Scientist: How does this starting nanobody sit on its target, a DUF4318 domain-containing protein from Clostridium?

Target: MKLFRKTFVVELKDSLQYPSANTICDTILKQESNVEFISKEKPVIFKLDNVIYEVKITMARGGYELACKEIK

Nanobody: QVQLVESGGGLVQAGGSLRLSCVVSGSSVSENFMGWYRQAPGKQRELVAAIFPDGTTVYVDSVKGRFTISKDNAKKTVYLQMNSLKPEDTADYFCNLYDLGDSSPSVWGQGTQVTVSS

Predicted complex (target, then binder):
């Protein structure tokens, strides 16, 4: 059985512009109300439900999106 | 009150090495998120490396394989070993402490300058 780490995608309102750290944090807060930020600088790191995520900026279908990858 | 004091910065030629130190008073290193951030002139501050209470480490891609974060819990000290330094590593380096069990604001040091000449 393969070990599995959570990754989920958060969409940006303006996916055509590379997001600032502020935009990333604001976007995550709008989607997840129980977020606690550990780093508000890039890379943005946050805790949600006792899981720690690192935010990566990825390109999908010609636009940017936020890939939140479990790191702890 | 918690205080962080960075040291070990300086001028070094490209390819050289430096070791930064961050001494913590008023709290522990063992139970907190400890991070090194850097800020070059005209740029936003960015995370360079972090170490969690359990020893798990995180690095920004540009420093992987060159920089190593470590800690000495008894000395209340966090280190950043910087090898194979490049001019683009030139920045002010800041130590950061965050209490993972408490939503208290981060604590920052005053910074230590690293300058890498070609």

Colleague: Every structure and every gain, loss or tie here is a computational estimate, not a measurement. Numbering is sequential along each chain.

The nanobody covers several strands and loops. Its Phe33, Tyr98 and Leu100 gather around target Ile38, while Tyr98 and Ser103 hydrogen-bond to target Glu36. In CDR2, Phe52 and Asp54 meet target Lys72. Framework residues Tyr37 and Leu47 reach the target between Ser39 and Pro43.

Scientist: Round one combines Phe33→Leu, Phe52→Leu, Asp54→Gly and Gly101→Ser. Phe33 rests on target Ile38, Phe52 on target Ile52 and Lys72, Asp54 salt-bridges that lysine, and Gly101 has no lasting contact. Does the variant at least match the start?

Colleague: Yes, it is predicted to surpass it, and becomes the parent, our best design so far. The pose shifts. Leu52 adds target Ile71 to its contacts, and the nanobody's Thr56 bonds to the backbone of target Lys72. The salt bridge goes, Leu33 only grazes target Ile38, and Ser101 stays free. Smaller side chains may let CDR2 settle differently, but no single mutation can take the credit.

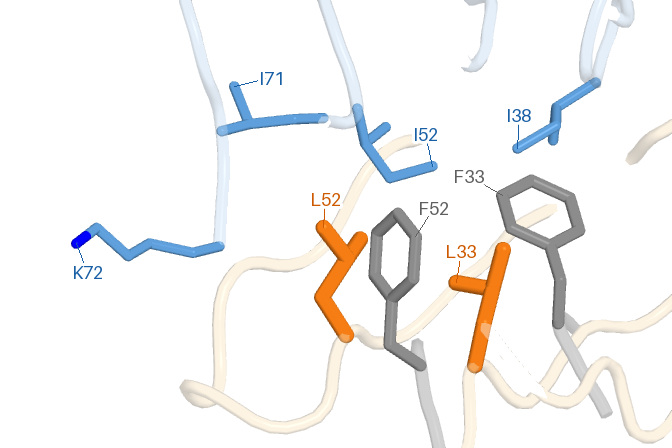
Phe52→Leu and Phe33→Leu near target Ile38, Ile52, Ile71 and Lys72, with old side chains gray, new ones orange and target residues blue. These views use one predicted model apiece and draw its polar contacts as dashes; only those that persist from model to model count as bonds in the text.

Scientist: Next is Tyr98→Ile in CDR3. The tyrosine hydrogen-bonds to target Glu36 and Lys47 and lies against Ile38. Is the variant worse?

Colleague: No, it is predicted to be better, and becomes the parent. Ile98 merely brushes target Lys47, so the contacts don't explain the gain. Perhaps the ring constrained the loop.

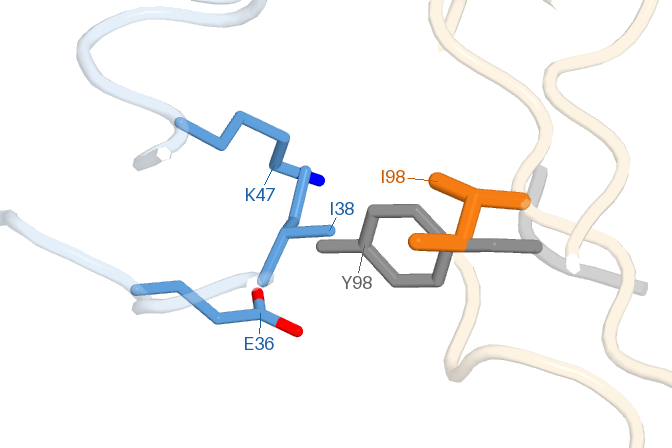
Tyr98→Ile beside target Glu36, Ile38 and Lys47.

Scientist: What is the net effect of Val58→Asn with Tyr59→Glu? In CDR2, Val58 rests on target Ile45 and Tyr59 grazes Pro43.

Colleague: A large predicted loss, with no reliable pose. A polar amide probably suits the isoleucine poorly, although Glu59 could also be responsible.

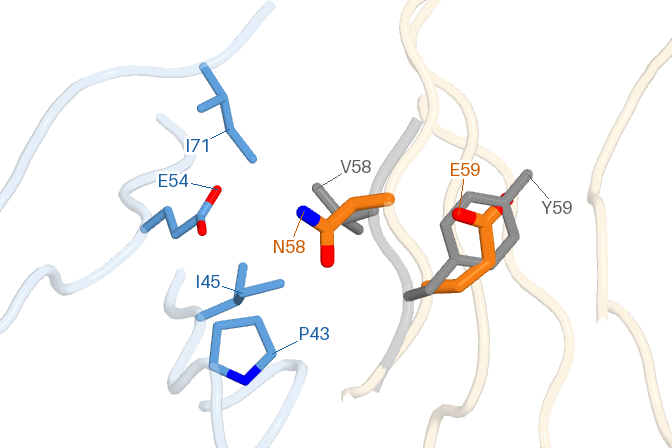
Val58→Asn and Tyr59→Glu overlaid on the parent's pose, near target Pro43, Ile45, Glu54 and Ile71.

Scientist: Would ordering Leu52→Tyr, Gly54→Ala, Val58→Ile and Leu100→Ser give me a better binder? Leu52 contacts target Ile52, Ile71 and Lys72, Gly54 grazes Lys72, Val58 meets Ile45, and Leu100 meets Ile52.

Colleague: No, the prediction is far worse, and the placement is uncertain. Crowding CDR2 while removing a hydrophobic partner of target Ile52 may be too disruptive.

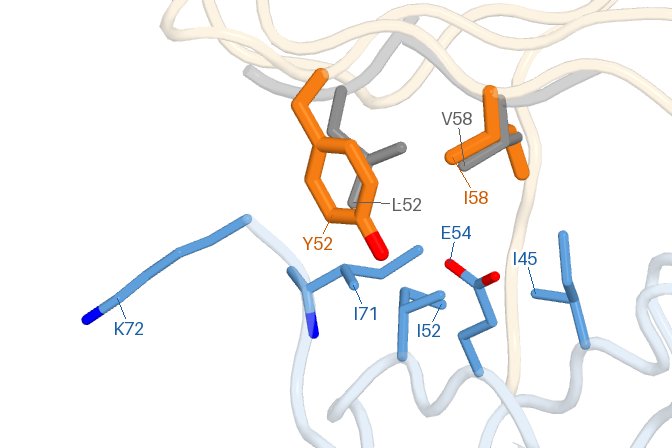
Val58→Ile and Leu52→Tyr overlaid on the parent's pose, near target Ile45, Ile52, Glu54, Ile71 and Lys72.

Scientist: Gly55→Phe changes a CDR2 residue that just reaches target Lys72. Does it hold the parent's level?

Colleague: No, it is predicted to fall far short. The ring still only skims that lysine. Elsewhere, Ile98 gains contact with target Ile38 and Asp102 a backbone bond to Lys47, which doesn't explain a loss. The turn may need a backbone shape that glycine adopts most easily.

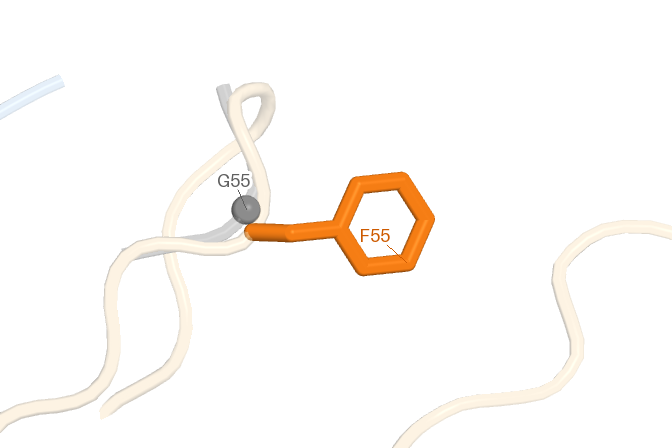
Gly55→Phe, with no target residue close enough to draw.

Scientist: Asp102 in CDR3 lightly touches target Asn50. Does Asp102→Gly weaken binding?

Colleague: No, the predictions are comparable, so the parent stays. Gly102 brushes target Lys47 and Asn50, and the carboxylate seems dispensable.

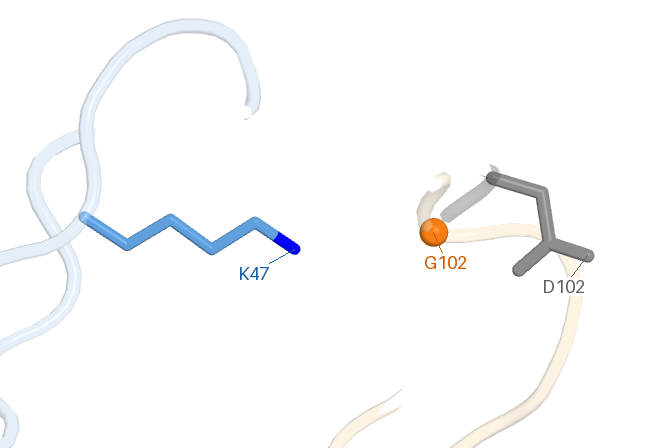
Asp102→Gly near target Lys47.

Scientist: And the net effect of Asp99→Pro, at a CDR3 position without a stable target contact?

Colleague: Essentially none is predicted. Pro99 forms a backbone hydrogen bond to target Lys47, but that isn't enough to replace the parent.

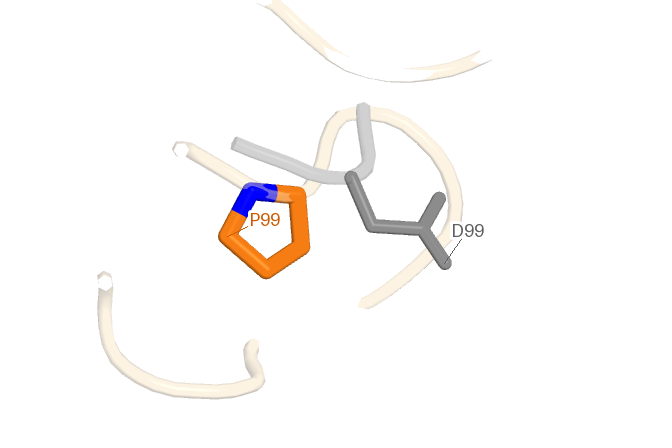
Asp99→Pro, with no target residue within drawing range.

Scientist: Should I order Leu33→Gly with Gly55→Ala for better binding? Leu33, in CDR1, now leans on target Ile52, and Gly55 skims Lys72.

Colleague: No, expect a far worse binder, with no dependable pose. Glycine strips away hydrophobic contact, and alanine may strain the turn, as phenylalanine possibly does. Either could account for it.

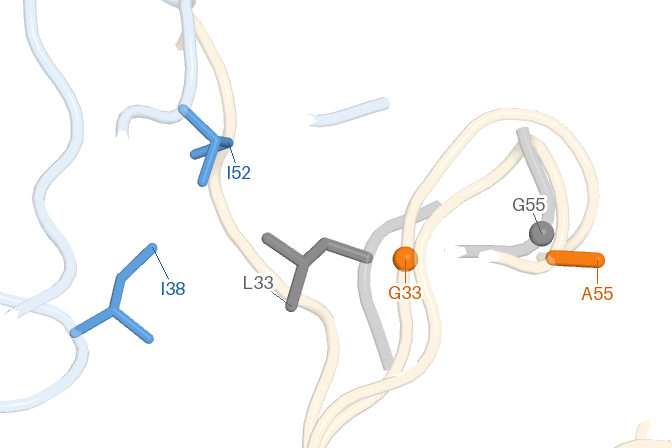
Leu33→Gly and Gly55→Ala overlaid on the parent's pose, near target Ile38 and Ile52.

Scientist: Consider Leu33→Met, Tyr59→Lys, Ile98→Leu and Leu100→Ala. Leu33 and Leu100 share target Ile52, while Tyr59 grazes Pro43 and Ile98 grazes Lys47. Is this at least as good as the parent?

Colleague: No, it is predicted to fall well below, without a clear docking position. Altering both leucines may loosen the packing around target Ile52, though the other mutations could contribute.

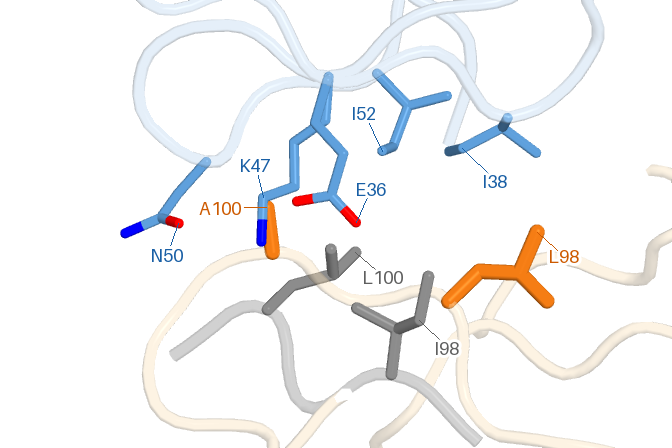
Leu100→Ala and Ile98→Leu overlaid on the parent's pose, near target Glu36, Ile38, Lys47, Asn50 and Ile52.

Scientist: Pro105 in CDR3 has no persistent target contact. Is Pro105→Glu worse?

Colleague: Yes, worse in the prediction. Glu105 doesn't engage the target either, so contacts offer no explanation. Proline may help hold the loop's shape.

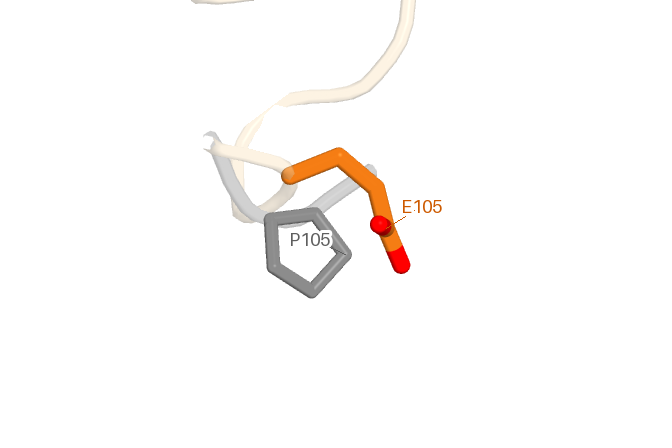
Pro105→Glu, with no target residue near enough to show.

Scientist: What do Gly54→Ser, Val58→Ile, Asp102→Gly and Pro105→Glu do together? The first three positions touch target Lys72, Ile45 and Asn50 respectively, and Pro105 is clear of the target.

Colleague: They give a large predicted loss. Ser54 bonds to the backbone of target Lys72, and Ile58 adds contact with Ile71. However, Thr56 loses a bond to target Lys72, Leu52 leaves target Ile52, and Leu47 leaves target Ile38. The new contacts may displace more useful ones, and Glu105 is already unfavorable alone.

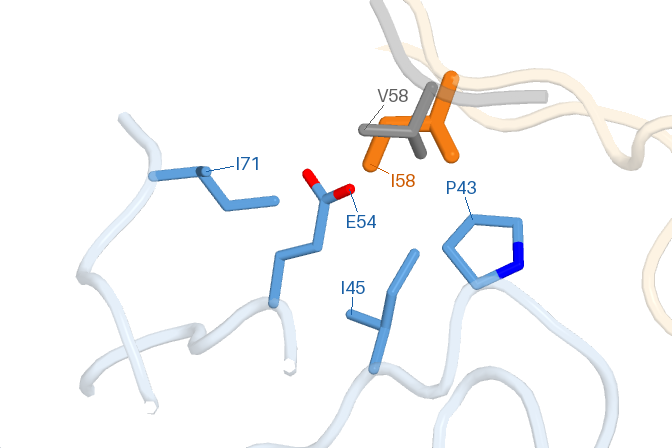
Val58→Ile among target Pro43, Ile45, Glu54 and Ile71.

Scientist: Would Leu33→His, Leu52→Thr, Tyr59→Asn and Asp102→Pro buy me a better binder? Both leucines contact target Ile52, with Leu52 also reaching Ile71 and Lys72. Tyr59 brushes target Pro43, and Asp102 brushes Asn50.

Colleague: No, a much worse one is predicted, and no convincing pose emerges. More polar side chains probably cover those isoleucines poorly, though this round cannot separate the causes.

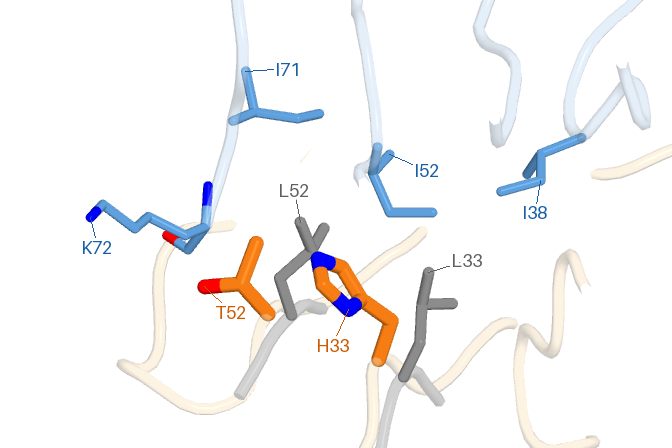
Leu52→Thr and Leu33→His overlaid on the parent's pose, near target Ile38, Ile52, Ile71 and Lys72.

Scientist: This round pairs Asp99→Pro with Asp102→Gly. Asp99 has no stable partner, and Asp102 grazes target Asn50. Does the pair clear the parent's bar?

Colleague: Yes, it is predicted to exceed it, and becomes the new parent. Pro99 makes its backbone bond to target Lys47, and Gly102 now makes one to Asn50. Each mutation is neutral alone, so they seem to cooperate. Proline may fix the loop's course while glycine lets it bend toward the target.

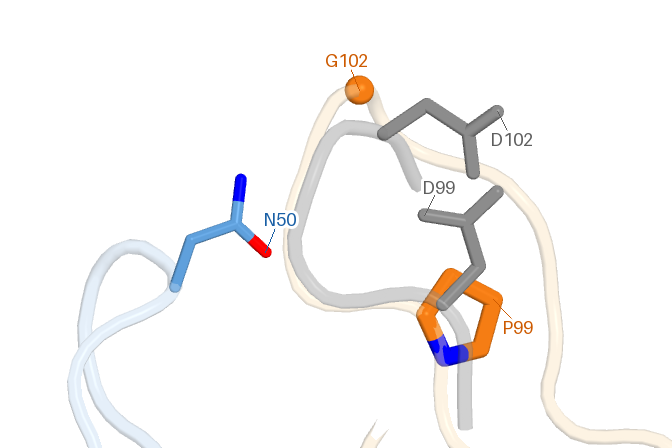
Asp99→Pro and Asp102→Gly near target Asn50.

Scientist: Thr56 in CDR2 hydrogen-bonds to the backbone of target Lys72. Does Thr56→Tyr bind worse?

Colleague: No, it is predicted to be comparable, and the parent keeps threonine. Tyr56 preserves the bond between backbones, lies against target Ile71 and hydrogen-bonds to target Glu54, while Ile98 gains contact with target Ile38. These may just offset threonine's other bond to Lys72.

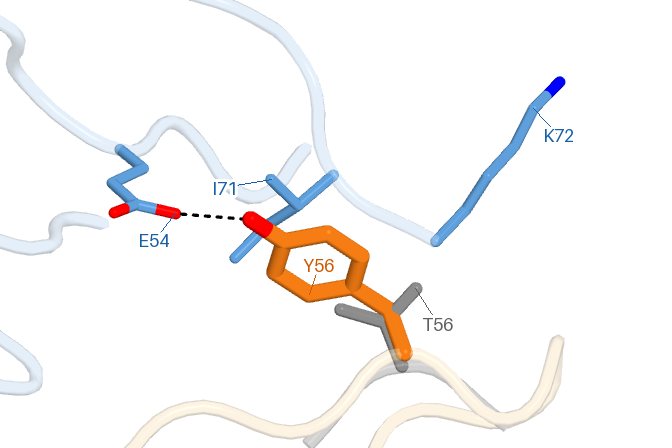
Thr56→Tyr beside target Glu54, Ile71 and Lys72.

Scientist: What is the balance for Leu52→Val, Gly54→Gln, Ile98→Arg and Pro99→Tyr? Leu52 spans target Ile52, Ile71 and Lys72, and Gly54 skims Lys72. Ile98 brushes target Glu36, Ile38 and Lys47, and Pro99 bonds to Lys47.

Colleague: A large computed loss in binding. Arg98 salt-bridges target Glu36, Gln54 rests on Lys72, and Tyr99 keeps the backbone bond. But Val52 reaches neither isoleucine, and Gly102 loses its bond to target Asn50. Those losses may outweigh the bridge and some added packing elsewhere.

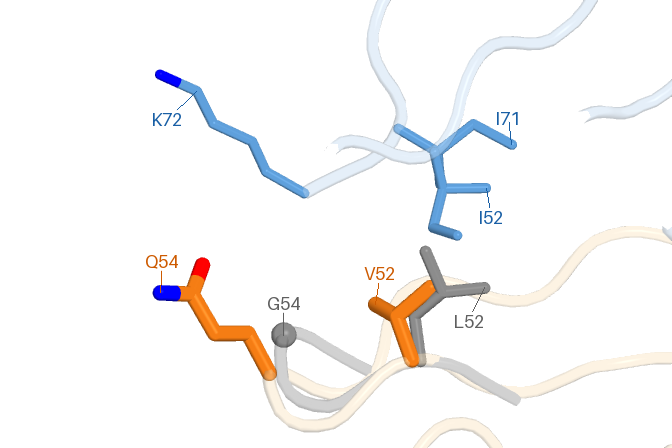
Leu52→Val and Gly54→Gln near target Ile52, Ile71 and Lys72.

Scientist: Would ordering Leu52→Phe, Gly54→Asn, Val58→Leu and Tyr59→Arg improve matters? Leu52 covers target Ile52, Ile71 and Lys72, Gly54 grazes Lys72, Val58 sits on Ile45, and Tyr59 grazes Pro43.

Colleague: No, binding is predicted to be far worse, with no trustworthy pose. Phenylalanine is accommodated in the starting pose, but added bulk across CDR2 may not fit the shifted one.

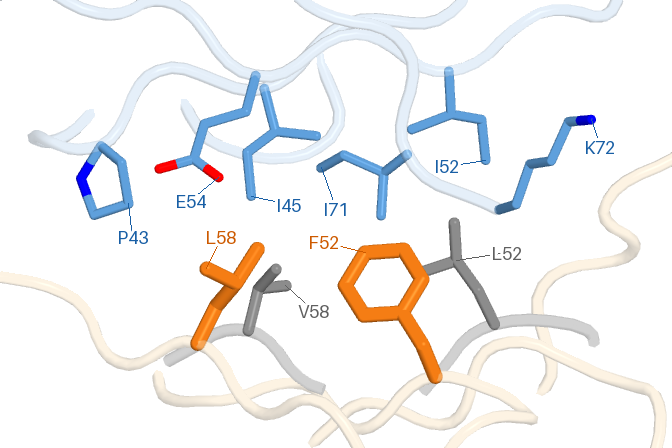
Leu52→Phe and Val58→Leu overlaid on the parent's pose, near target Pro43, Ile45, Ile52, Glu54, Ile71 and Lys72.

Scientist: Ser101 in CDR3 just reaches target Asn50. Does Ser101→Gln keep up with the parent?

Colleague: Yes, it is predicted to match it, and serine stays. Gln101 makes the same glancing contact, so the longer side chain seems to add little.

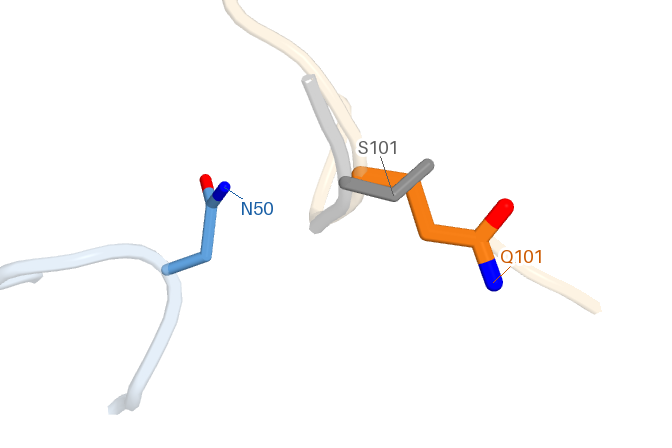
Ser101→Gln near target Asn50.

Scientist: Which design comes out best?

Colleague: The one from round thirteen, carrying Phe33→Leu, Phe52→Leu, Asp54→Gly, Tyr98→Ile, Asp99→Pro, Gly101→Ser and Asp102→Gly. It is predicted to bind far better than the start, with moderate confidence in its interface.

Its sequence is: QVQLVESGGGLVQAGGSLRLSCVVSGSSVSENLMGWYRQAPGKQRELVAAILPGGTTVYVDSVKGRFTISKDNAKKTVYLQMNSLKPEDTADYFCNLIPLSGSSPSVWGQGTQVTVSS

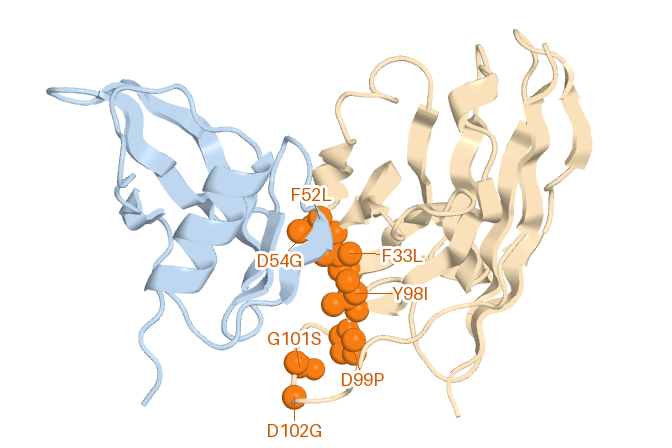
The whole final complex, with the target pale blue, the nanobody pale orange and side chains that differ from the start as orange spheres.

Scientist: So what does this target want from a binder?

Colleague: The predictions favor medium-sized aliphatic side chains on its isoleucines. The nanobody's Leu33, Leu52 and Leu100 surround target Ile52, Leu52 also reaches Ile71, Val58 covers Ile45, and framework Leu47 covers Ile38. The mutated positions among these only change in groups, so their individual preferences remain inferences.

Backbone hydrogen bonds secure the edges. In the nanobody, Thr56 holds target Lys72, Asp61 holds Lys42, and Tyr37 holds Ile38. Pro99 and Gly102, favored as a pair, reach target Lys47 and Asn50. Isoleucine is preferred to tyrosine at nanobody position 98, while position 56 tolerates tyrosine and 101 glutamine.

The predictions argue for keeping Gly55 and Pro105, and against crowding CDR2 or swapping the interface leucines for small or polar residues. They also give little reason to trade that packing for an extra hydrogen bond or salt bridge.